# Antibody mutations against an SprT-like family protein

The target is an SprT-like family protein: MKRELNDIFKAYIVQLIIDKKTEKAIESLSQFYEIRPPDIVVGTIKGKRRTVYAVYVHRESRIYCINSEIFYNPFIIMHEFYHHLRTTAGVHKGSEKHANMYARDFIDAYKTIINVGQKHEDA

The starting antibody Fv, with heavy (H:) and light (L:) chains each numbered sequentially, is: VH: EVQLVQSGAEVKKPGASVKVSCKASGYLFEYYTYHWVRQAPGQGLEWIGGILPITGKAIYRRKFQGRVTMTADTSTSTVYMELSSLRSEDTAVYYCARELMGALAYWGQGTLVTVSS VL: DVQVTQSPSSLSASVGDRVTITCRSSQSLTDRRDNNQLSWYLHKPGKAPQLLIYEASIRASGVPDRFSGSGSGTDFTLTISSLQPEDFATYYCMQSLESPFTFGQGTKVEIK

Here is the predicted structure of the unmutated complex.
């Protein structure tokens, strides 16, 4: 038994974002981890980041996305949610490497589930 | 609040079977992994196995394989563990637990199973 | 199977004492995300076990600050900085890197 989120749940979360239900995806994930969901908005933060598509701001408990394409991008949303998850756990360690790995796991789970479905359809 | 409520104590003869239930409260029941852990008198904690309700897939510790069956009923948010061919050394308190972040974060109250001839 | 071994098997301590318990694994518990899959539990007779620490060092919700976990790879430590009356219990470490999940043999902390 894997100790991580199961692949079916990860694929469900990704599908919600693809279906333009990003807020529901964030809420469902937060319920699973039993943490308060972060806010998520389209807008720019004039911080130290220059070409950042999205950023998690801990003191606001909020994810900023620069536009709606980013707001519905599963990889980027999962990346920023990882920062929320680790910060809320009191670790204050959300490396970009680990955030990318977290997001990749969701995307890979989704691809696995969709590939099984397409294989049956194509056959 | 998350609660895991287990069925009551059981007294069994050697060779019989016991089925312990664990009713979970809370949202997203089928997406969490549930585990069974036991403690025999004077012994430490021993992991028996785990089940993921959404798939029905269970994994068992090898020493129990062939004697244990774990199932889940999504409609009642309940997981079950059945242990067959009971022996006196199976006398223990049996716990269900729900996994979160790789740890057993929530535990049932325990079910004493006594196997005596 | 991954084995974990605790030390000591028991100890006697007084309220206010600093207590350390070690857990050693037969192989590294570091996963591919650099998280250590090691958790600590408190267990009192007649009660269910209680999660204290997960991922080697993260306190579970509601666990007092006097409990801390440290270590990585194969060597881990649970520290109680100032023992309280409610802390007299048996403590277990558990590895969850791979199935079967395995517990240490336990460390009984007794009142002196």
């Amino acid at each position: 038994m894997k100790r991580e989120l199961n692949d079916i749940f990860k694929a469900y979360i990704v599908q919600l974002i693809i279906d333009k239900k990003t807020e529901k995806a964030i809420e469902s994930l937060s319920q699973f981890y039993e943490i308060r969901p972060p806010d998520i908005v389209v807008g720019t933060i004039k911080g130290k980041r220059r070409t950042v598509y999205a950023v998690y701001v801990h003191r606001e408990s909020r994810i900023y996305c620069i536009n709606s394409e980013i707001f519905y991008n599963p990889f980027i949303i999962m990346h920023e949610f990882y920062h929320h998850l680790r910060t809320t756990a009191g670790v204050h360690k959300g490396s970009e490497k680990h955030a990318n790995m977290y997001a990749r796991d969701f995307i890979d789970a989704y691809k696995t589930i969709i590939n099984v479905g397409q294989k049956h359809e194509d056959a | 609040e998350v609660q895991l409520v287990q069925s009551g104590a059981e007294v069994k003869k050697p060779g019989a079977s016991v089925k312990v239930s664990c009713k979970a409260s809370g949202y997203l029941f089928e997406y969490y992994t549930y585990h069974w852990v036991r403690q025999a008198p004077g012994q430490g904690l021993e992991w028996i196995g785990g089940i993921l309700p959404i798939t029905g897939k269970a994994i068992y510790r090898r020493k129990f394989q062939g004697r244990v069956t774990m199932t889940a009923d999504t409609s009642t948010s309940t997981v079950y563990m059945e242990l067959s061919s009971l022996r006196s050394e199976d006398t223990a308190v049996y716990y269900c637990a729900r996994e979160l972040m790789g740890a057993l974060a929530y535990w049932g109250q325990g079910t004493l199973v006594t196997v005596s001839s | 199977d991954v084995q974990v071994t605790q030390s000591p098997s028991s100890l006697s301590a007084s309220v206010g004492d600093r207590v350390t318990i070690t857990c050693r694994s037969s192989q590294s518990l570091t996963d591919r995300r650099d998280n250590n899959q090691l958790s600590w539990y408190l267990h009192k007779p007649g009660k269910a076990p209680q999660l204290l620490i997960y991922e080697a060092s993260i306190r579970a919700s509601g666990v007092p600050d006097r409990f801390s976990g440290s270590g990585s790879g194969t060597d881990f430590t649970l520290t109680i900085s100032s023992l309280q009356p409610e802390d007299f219990a048996t403590y277990y470490c558990m590895q969850s890197l791979e199935s079967p999940f395995t517990f240490g043999q336990g460390t009984k902390v007794e009142i002196k």

All structures and changes in binding described here are computed predictions, and none has been checked by measurement.

## H:A105K

What happens when an alanine in CDR-H3 becomes lysine? H:A105K is predicted to be advantageous. The alanine has no lasting contact with the target, whereas the lysine forms a salt bridge with target E34. Positive charge near this acidic loop residue probably explains the gain, and this design becomes the parent.

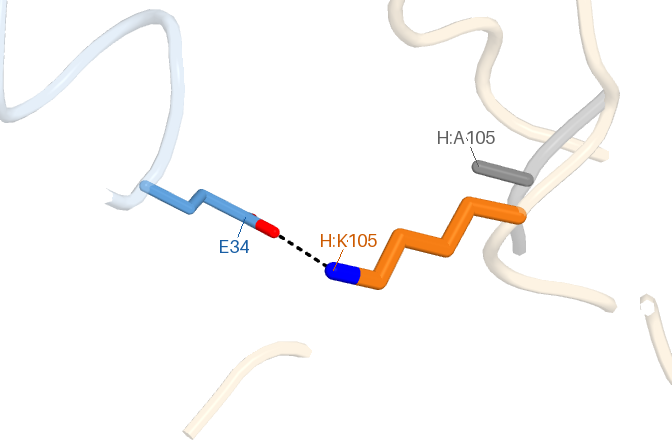
H:A105K beside target E34, with the old side chain in gray, the new one in orange and the target in blue. Only one of the repeated predictions is pictured each time, with dashes for its possible hydrogen bonds; the text counts only contacts that most of the models share.

## H:Y32E

Can glutamate stand in for this CDR-H1 tyrosine? H:Y32E is predicted to be severely damaging. The tyrosine rests against target F32 and hydrogen-bonds to its backbone. The mutant cannot be placed reliably, so its contacts are unknown, but a carboxylate presumably replaces neither the ring nor its hydrogen-bond donor. The parent stays.

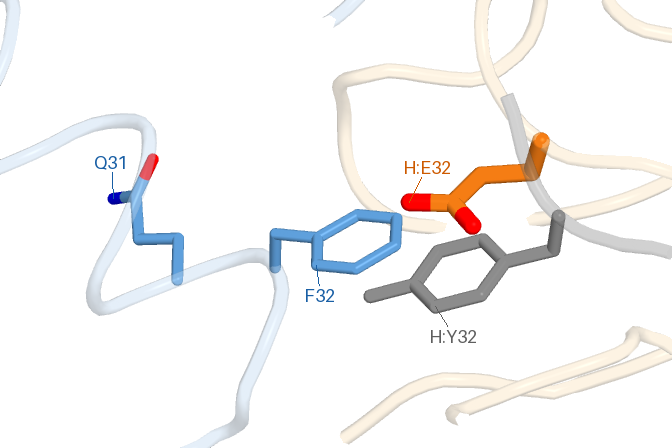
H:Y32E with target Q31 and F32.

## H:L28F and H:Y32I

What if CDR-H1 takes the hydrophobic mutations H:L28F and H:Y32I? The pair is predicted to be highly damaging and is dropped. Both original residues touch target F32, and H:L28 also meets target F9 and Q31. No trustworthy structure emerges for the mutant. Losing the tyrosine is a plausible cause, though the bulkier H:F28 may contribute.

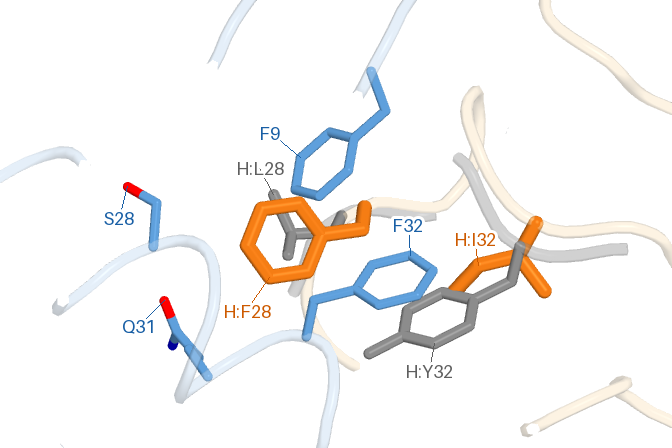
H:L28F and H:Y32I with target F9, S28, Q31 and F32.

## H:Y27N and L:N35D

How does H:Y27N in CDR-H1 fare alongside L:N35D in CDR-L1? This design is predicted to be advantageous and becomes the parent. H:N27 only grazes target Q31, where the tyrosine lay against it. L:D35 replaces a hydrogen bond to target R86 with salt bridges to target R86 and K93. An acid plausibly suits that basic patch, but the gain belongs to the pair.

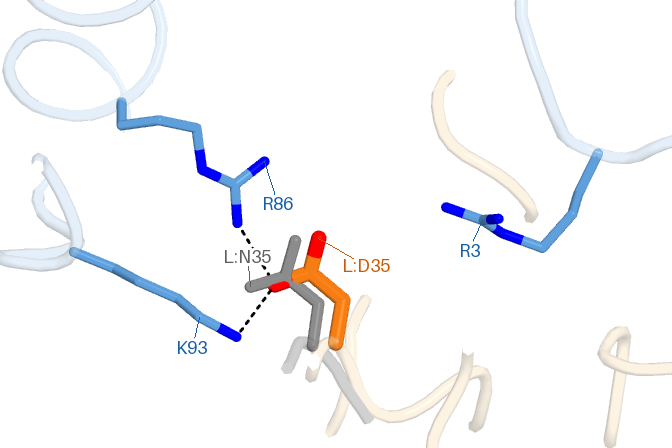
L:N35D with target R3, R86 and K93.

## L:T30V

Does exchanging a hydroxyl for a methyl in CDR-L1 matter? L:T30V is predicted to be tolerated, with no real change. Neither side chain keeps contact with the target, which probably explains the indifference. The parent retains threonine.

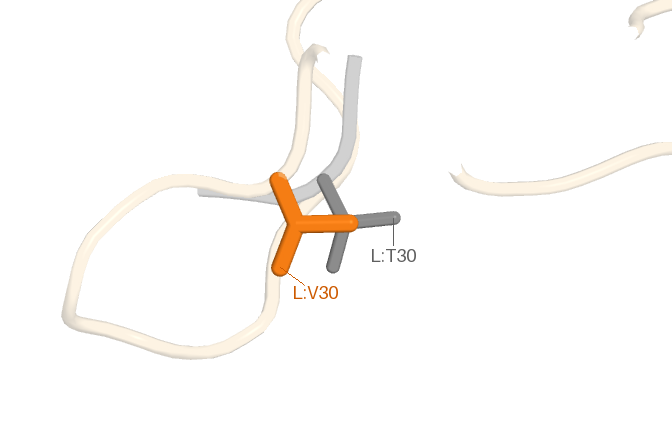
L:T30V, with no target residue near enough to draw.

## H:G50P and L:S96L

What comes of H:G50P in CDR-H2 with L:S96L in CDR-L3? The prediction is neutral, and neither is kept. Proline sits more closely against target M1 than glycine does, while leucine, like serine, only brushes target R3. Elsewhere, L:R33 loses target Y102 and L:I58 loses target A89, so gains and losses may cancel.

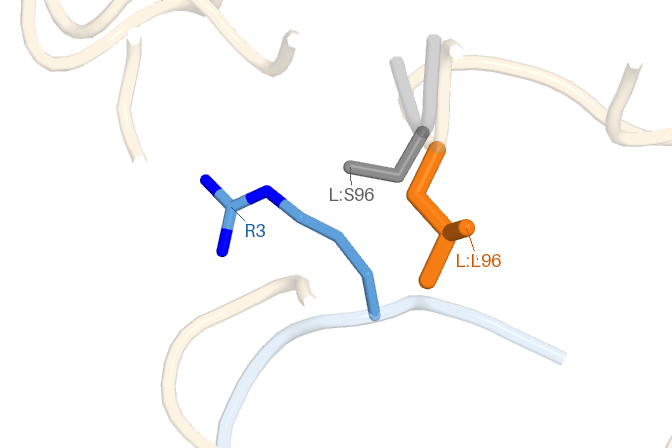
L:S96L beside target R3.

## H:R98L and H:Y106F

Suppose CDR-H3 becomes less polar through H:R98L and H:Y106F: what follows? The combination is predicted to be damaging, so the parent stands. Leucine gives up the arginine's salt bridge to target E34, and phenylalanine still touches that glutamate but cannot hydrogen-bond to it. The H:K105 salt bridge goes too. A new backbone hydrogen bond from H:E1 to target E34 apparently cannot replace these polar partners.

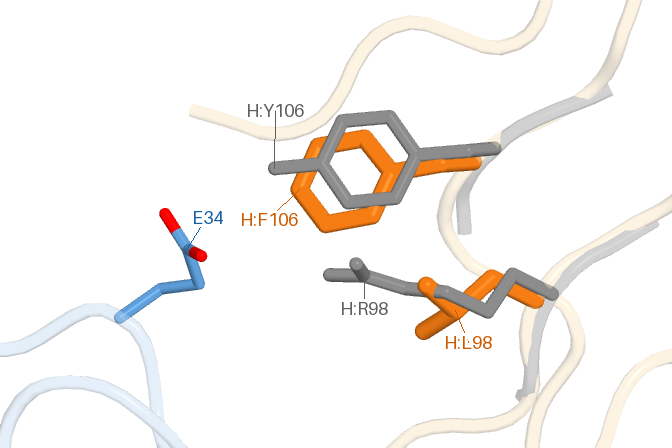
H:R98L and H:Y106F around target E34.

## H:L52E and L:R33Y

What about H:L52E in CDR-H2 together with L:R33Y in CDR-L1? They are predicted to be advantageous, and both enter the parent. H:E52 has only a glancing contact with target N6, which the leucine leaned on.

L:R33 forms salt bridges with target E4 and D105 and touches target Y102, but lies near the like charge of target K10. The tyrosine instead nestles among target Y82, H98, M101 and Y102, with a hydrogen bond to D105 and a backbone hydrogen bond to H98. Broader packing and less repulsion may help, although the two mutations are not separated.

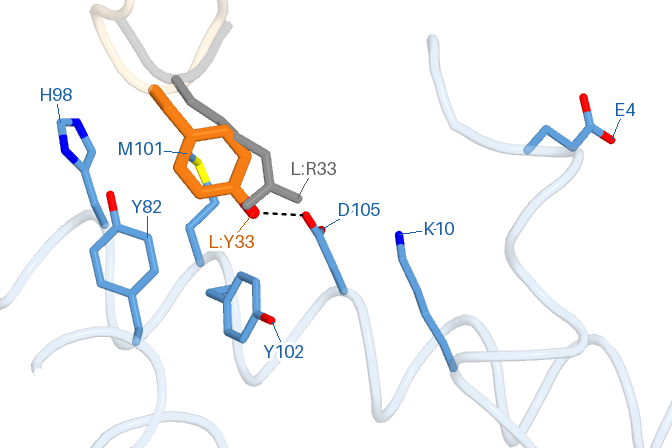
L:R33Y with target E4, K10, Y82, H98, M101, Y102 and D105.

## H:K105R and L:D35A

How does the parent respond to H:K105R in CDR-H3 and L:D35A in CDR-L1? The pair is predicted to be tolerated, without gain, and is not adopted. Salt bridges from these positions to target E34 and R86 vanish, as does the backbone hydrogen bond of L:Y33. H:T33 now meets target M1 and L:I58 meets target V91, but the contacts do not fully explain why the losses cost so little.

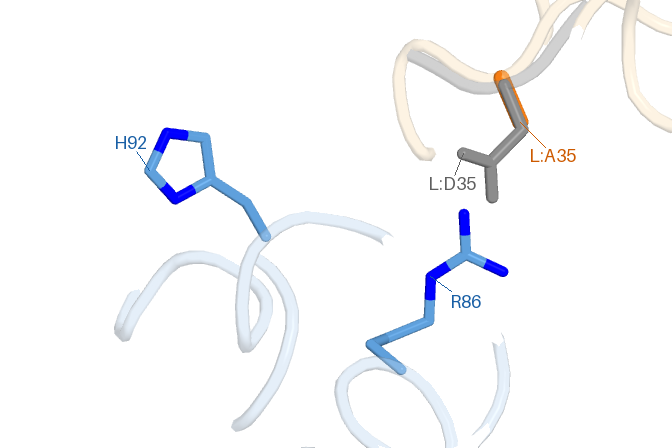
L:D35A with target R86 and H92.

## H:E52N

Does this CDR-H2 position need its charge? H:E52N is predicted to be neutral. Asparagine hydrogen-bonds to target N6, which glutamate hardly reaches. The new bond may simply replace one to water, and the parent keeps glutamate.

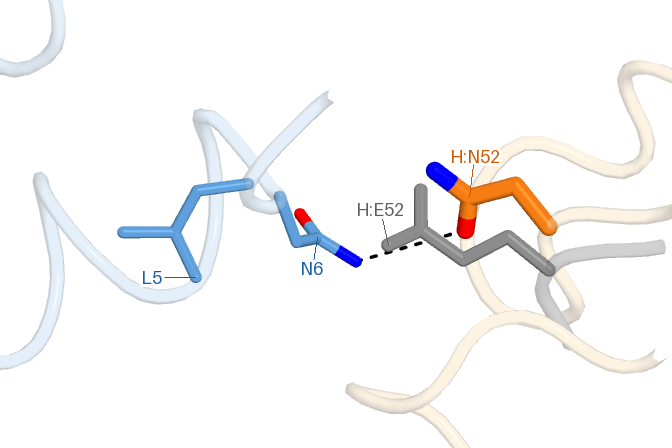
H:E52N with target L5 and N6.

## H:N27T and L:Y33L

Where do H:N27T in CDR-H1 and L:Y33L in CDR-L1 lead? They are predicted to be tolerated, level with the parent, which stays. Threonine turns a simple contact with target Q31 into a hydrogen bond. Leucine holds on to target H98 and M101 but loses the tyrosine's other contacts, while H:M101 gains a backbone hydrogen bond to target E4. Uncharged packing may suffice here, or the new bonds may compensate.

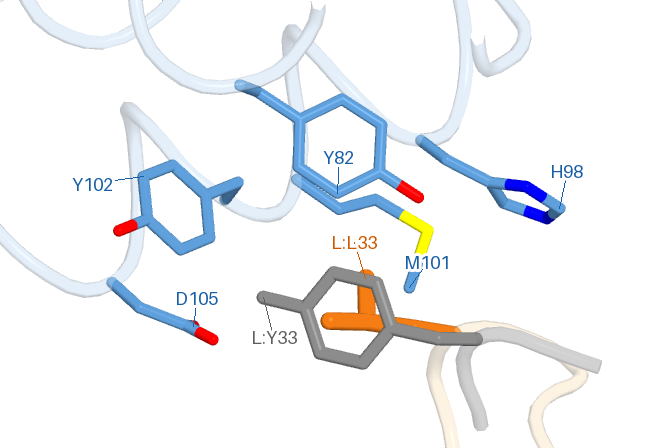
L:Y33L with target Y82, H98, M101, Y102 and D105.

## H:N27Y

What if tyrosine alone returns to this CDR-H1 position? H:N27Y is predicted to make no appreciable difference and is not kept. Both residues lie against target Q31 in this parent. That suggests L:N35D supplied the earlier joint gain, although its tolerated replacement by alanine argues against an essential role.

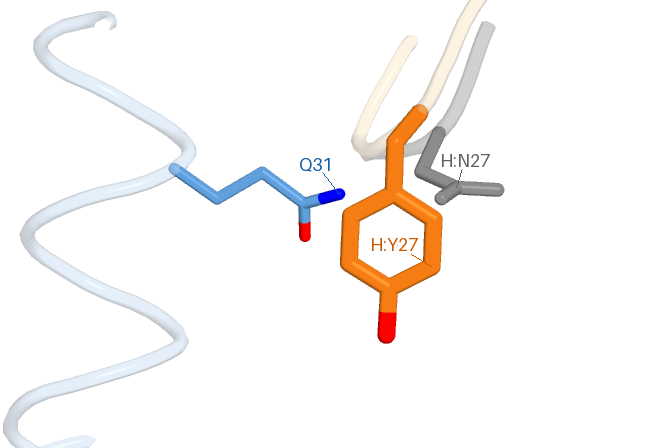
H:N27Y beside target Q31.

## H:Y31F

Is the hydroxyl of this CDR-H1 tyrosine needed? Its removal by H:Y31F is predicted to be tolerated. Either ring contacts target F9 and F32, so the hydroxyl seems to add little. With no gain, the parent is unchanged.

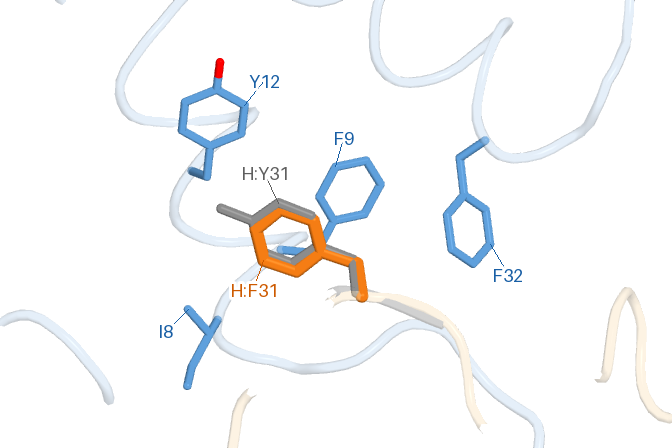
H:Y31F with target I8, F9, Y12 and F32.

## H:K57D

What does a charge reversal in CDR-H2 do? For H:K57D, the prediction is neutral. Neither residue engages the target consistently, so the charge probably has little to act on. Lysine remains.

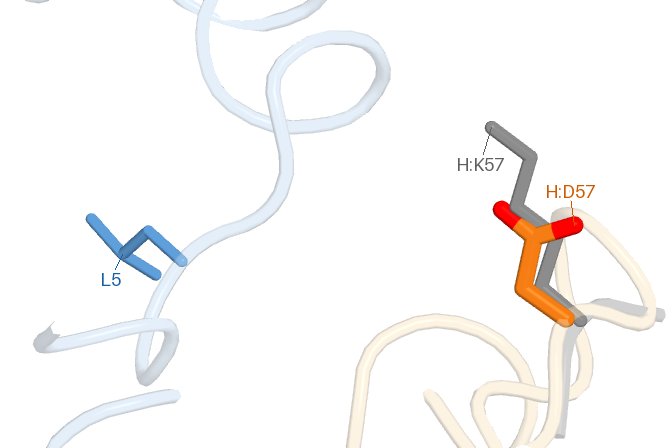
H:K57D near target L5.

## H:L28V and H:E52I

How do the beta-branched mutations H:L28V in CDR-H1 and H:E52I in CDR-H2 perform? Together they are predicted to be damaging and are discarded. Leucine reaches target Q31 and F32, whereas the shorter valine only skims Q31. Isoleucine gains closer contact with target N6. Lost packing on target F32 is a likely cause, but a cost from the hydrophobic H:I52 cannot be excluded.

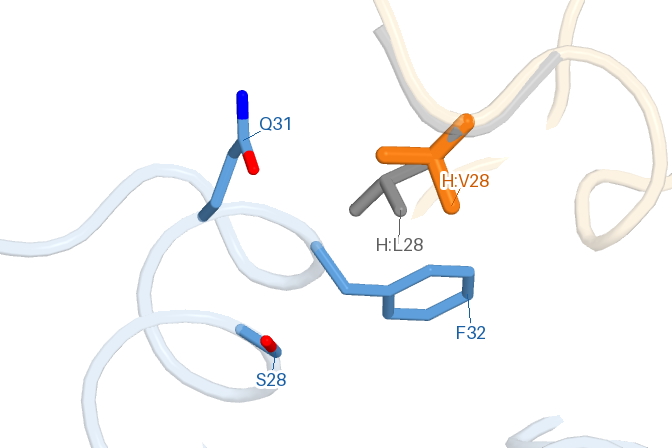
H:L28V with target S28, Q31 and F32.

## L:D34T and L:I58L

What is the effect of L:D34T in CDR-L1 with L:I58L in CDR-L2? The pair is predicted to be tolerated but brings no benefit, so the parent holds. Threonine stays against target H98 without the aspartate's hydrogen bond, which therefore looks dispensable. L:I58 grazes target R86, and leucine makes similarly faint contact with target R86 and A89.

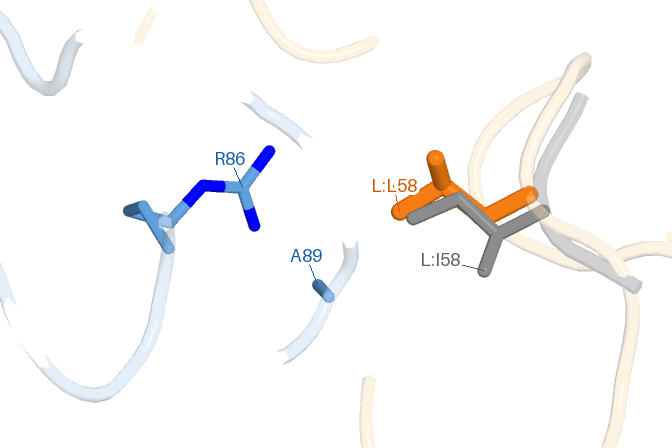
L:I58L with target R86 and A89.

## H:Y31V and L:L97E

Do H:Y31V in CDR-H1 and L:L97E in CDR-L3 shift the balance? This design is predicted to be neutral and is not carried forward. Valine preserves the contacts with target F9 and F32. Glutamate forms a salt bridge and a backbone hydrogen bond with target K2, which leucine scarcely meets, and H:I54 picks up target N6. These additions may be worth little, or may offset the smaller side chain of H:V31.

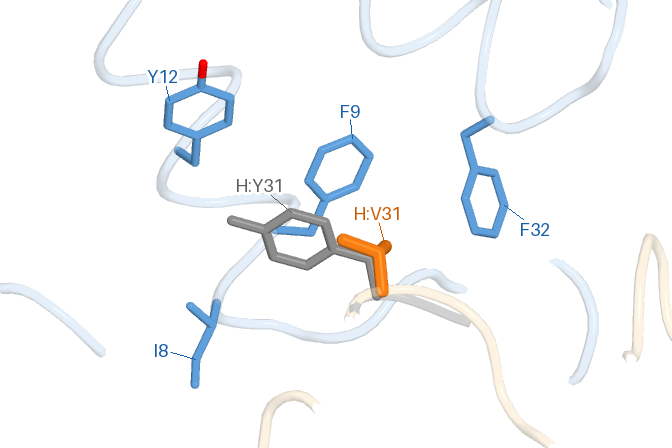
H:Y31V with target I8, F9, Y12 and F32.

## The resulting design and its interface

The best design carries H:Y27N, H:L52E, H:A105K, L:R33Y and L:N35D. Together they are predicted to be strongly advantageous over the start, and the interface is modelled with confidence.

Its sequence is: VH: EVQLVQSGAEVKKPGASVKVSCKASGNLFEYYTYHWVRQAPGQGLEWIGGIEPITGKAIYRRKFQGRVTMTADTSTSTVYMELSSLRSEDTAVYYCARELMGALKYWGQGTLVTVSS VL: DVQVTQSPSSLSASVGDRVTITCRSSQSLTDRYDDNQLSWYLHKPGKAPQLLIYEASIRASGVPDRFSGSGSGTDFTLTISSLQPEDFATYYCMQSLESPFTFGQGTKVEIK

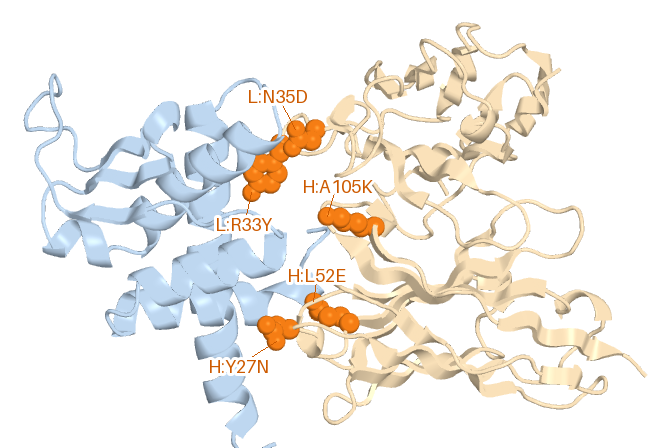
The whole complex, with the target in pale blue, the binder in pale orange and side chains that differ from the start as orange spheres.

So what does this target want from a binder? At the helix bearing target Q31 and F32, the predictions favor H:Y32, whose ring packs while it hydrogen-bonds to the backbone, and a hydrophobic side chain with the reach of H:L28. Nearby, H:27 accepts varied residues, and H:31 accepts tyrosine, phenylalanine or, in a paired design, valine. Around target E34, they favor positive charge and hydrogen-bond donors, supplied by H:R98, H:K105 and H:Y106.

The light chain's preferences are less certain because they rest on paired mutations. The predictions lean toward a sizeable uncharged residue at L:33, against target H98 and M101, and perhaps an acid at L:35 near target R86.

They argue against replacing H:Y32 or stripping the polar partners from target E34, and they suggest caution in resizing H:L28. Extra polar contacts with target K2 or N6 bring no evident gain in predicted binding.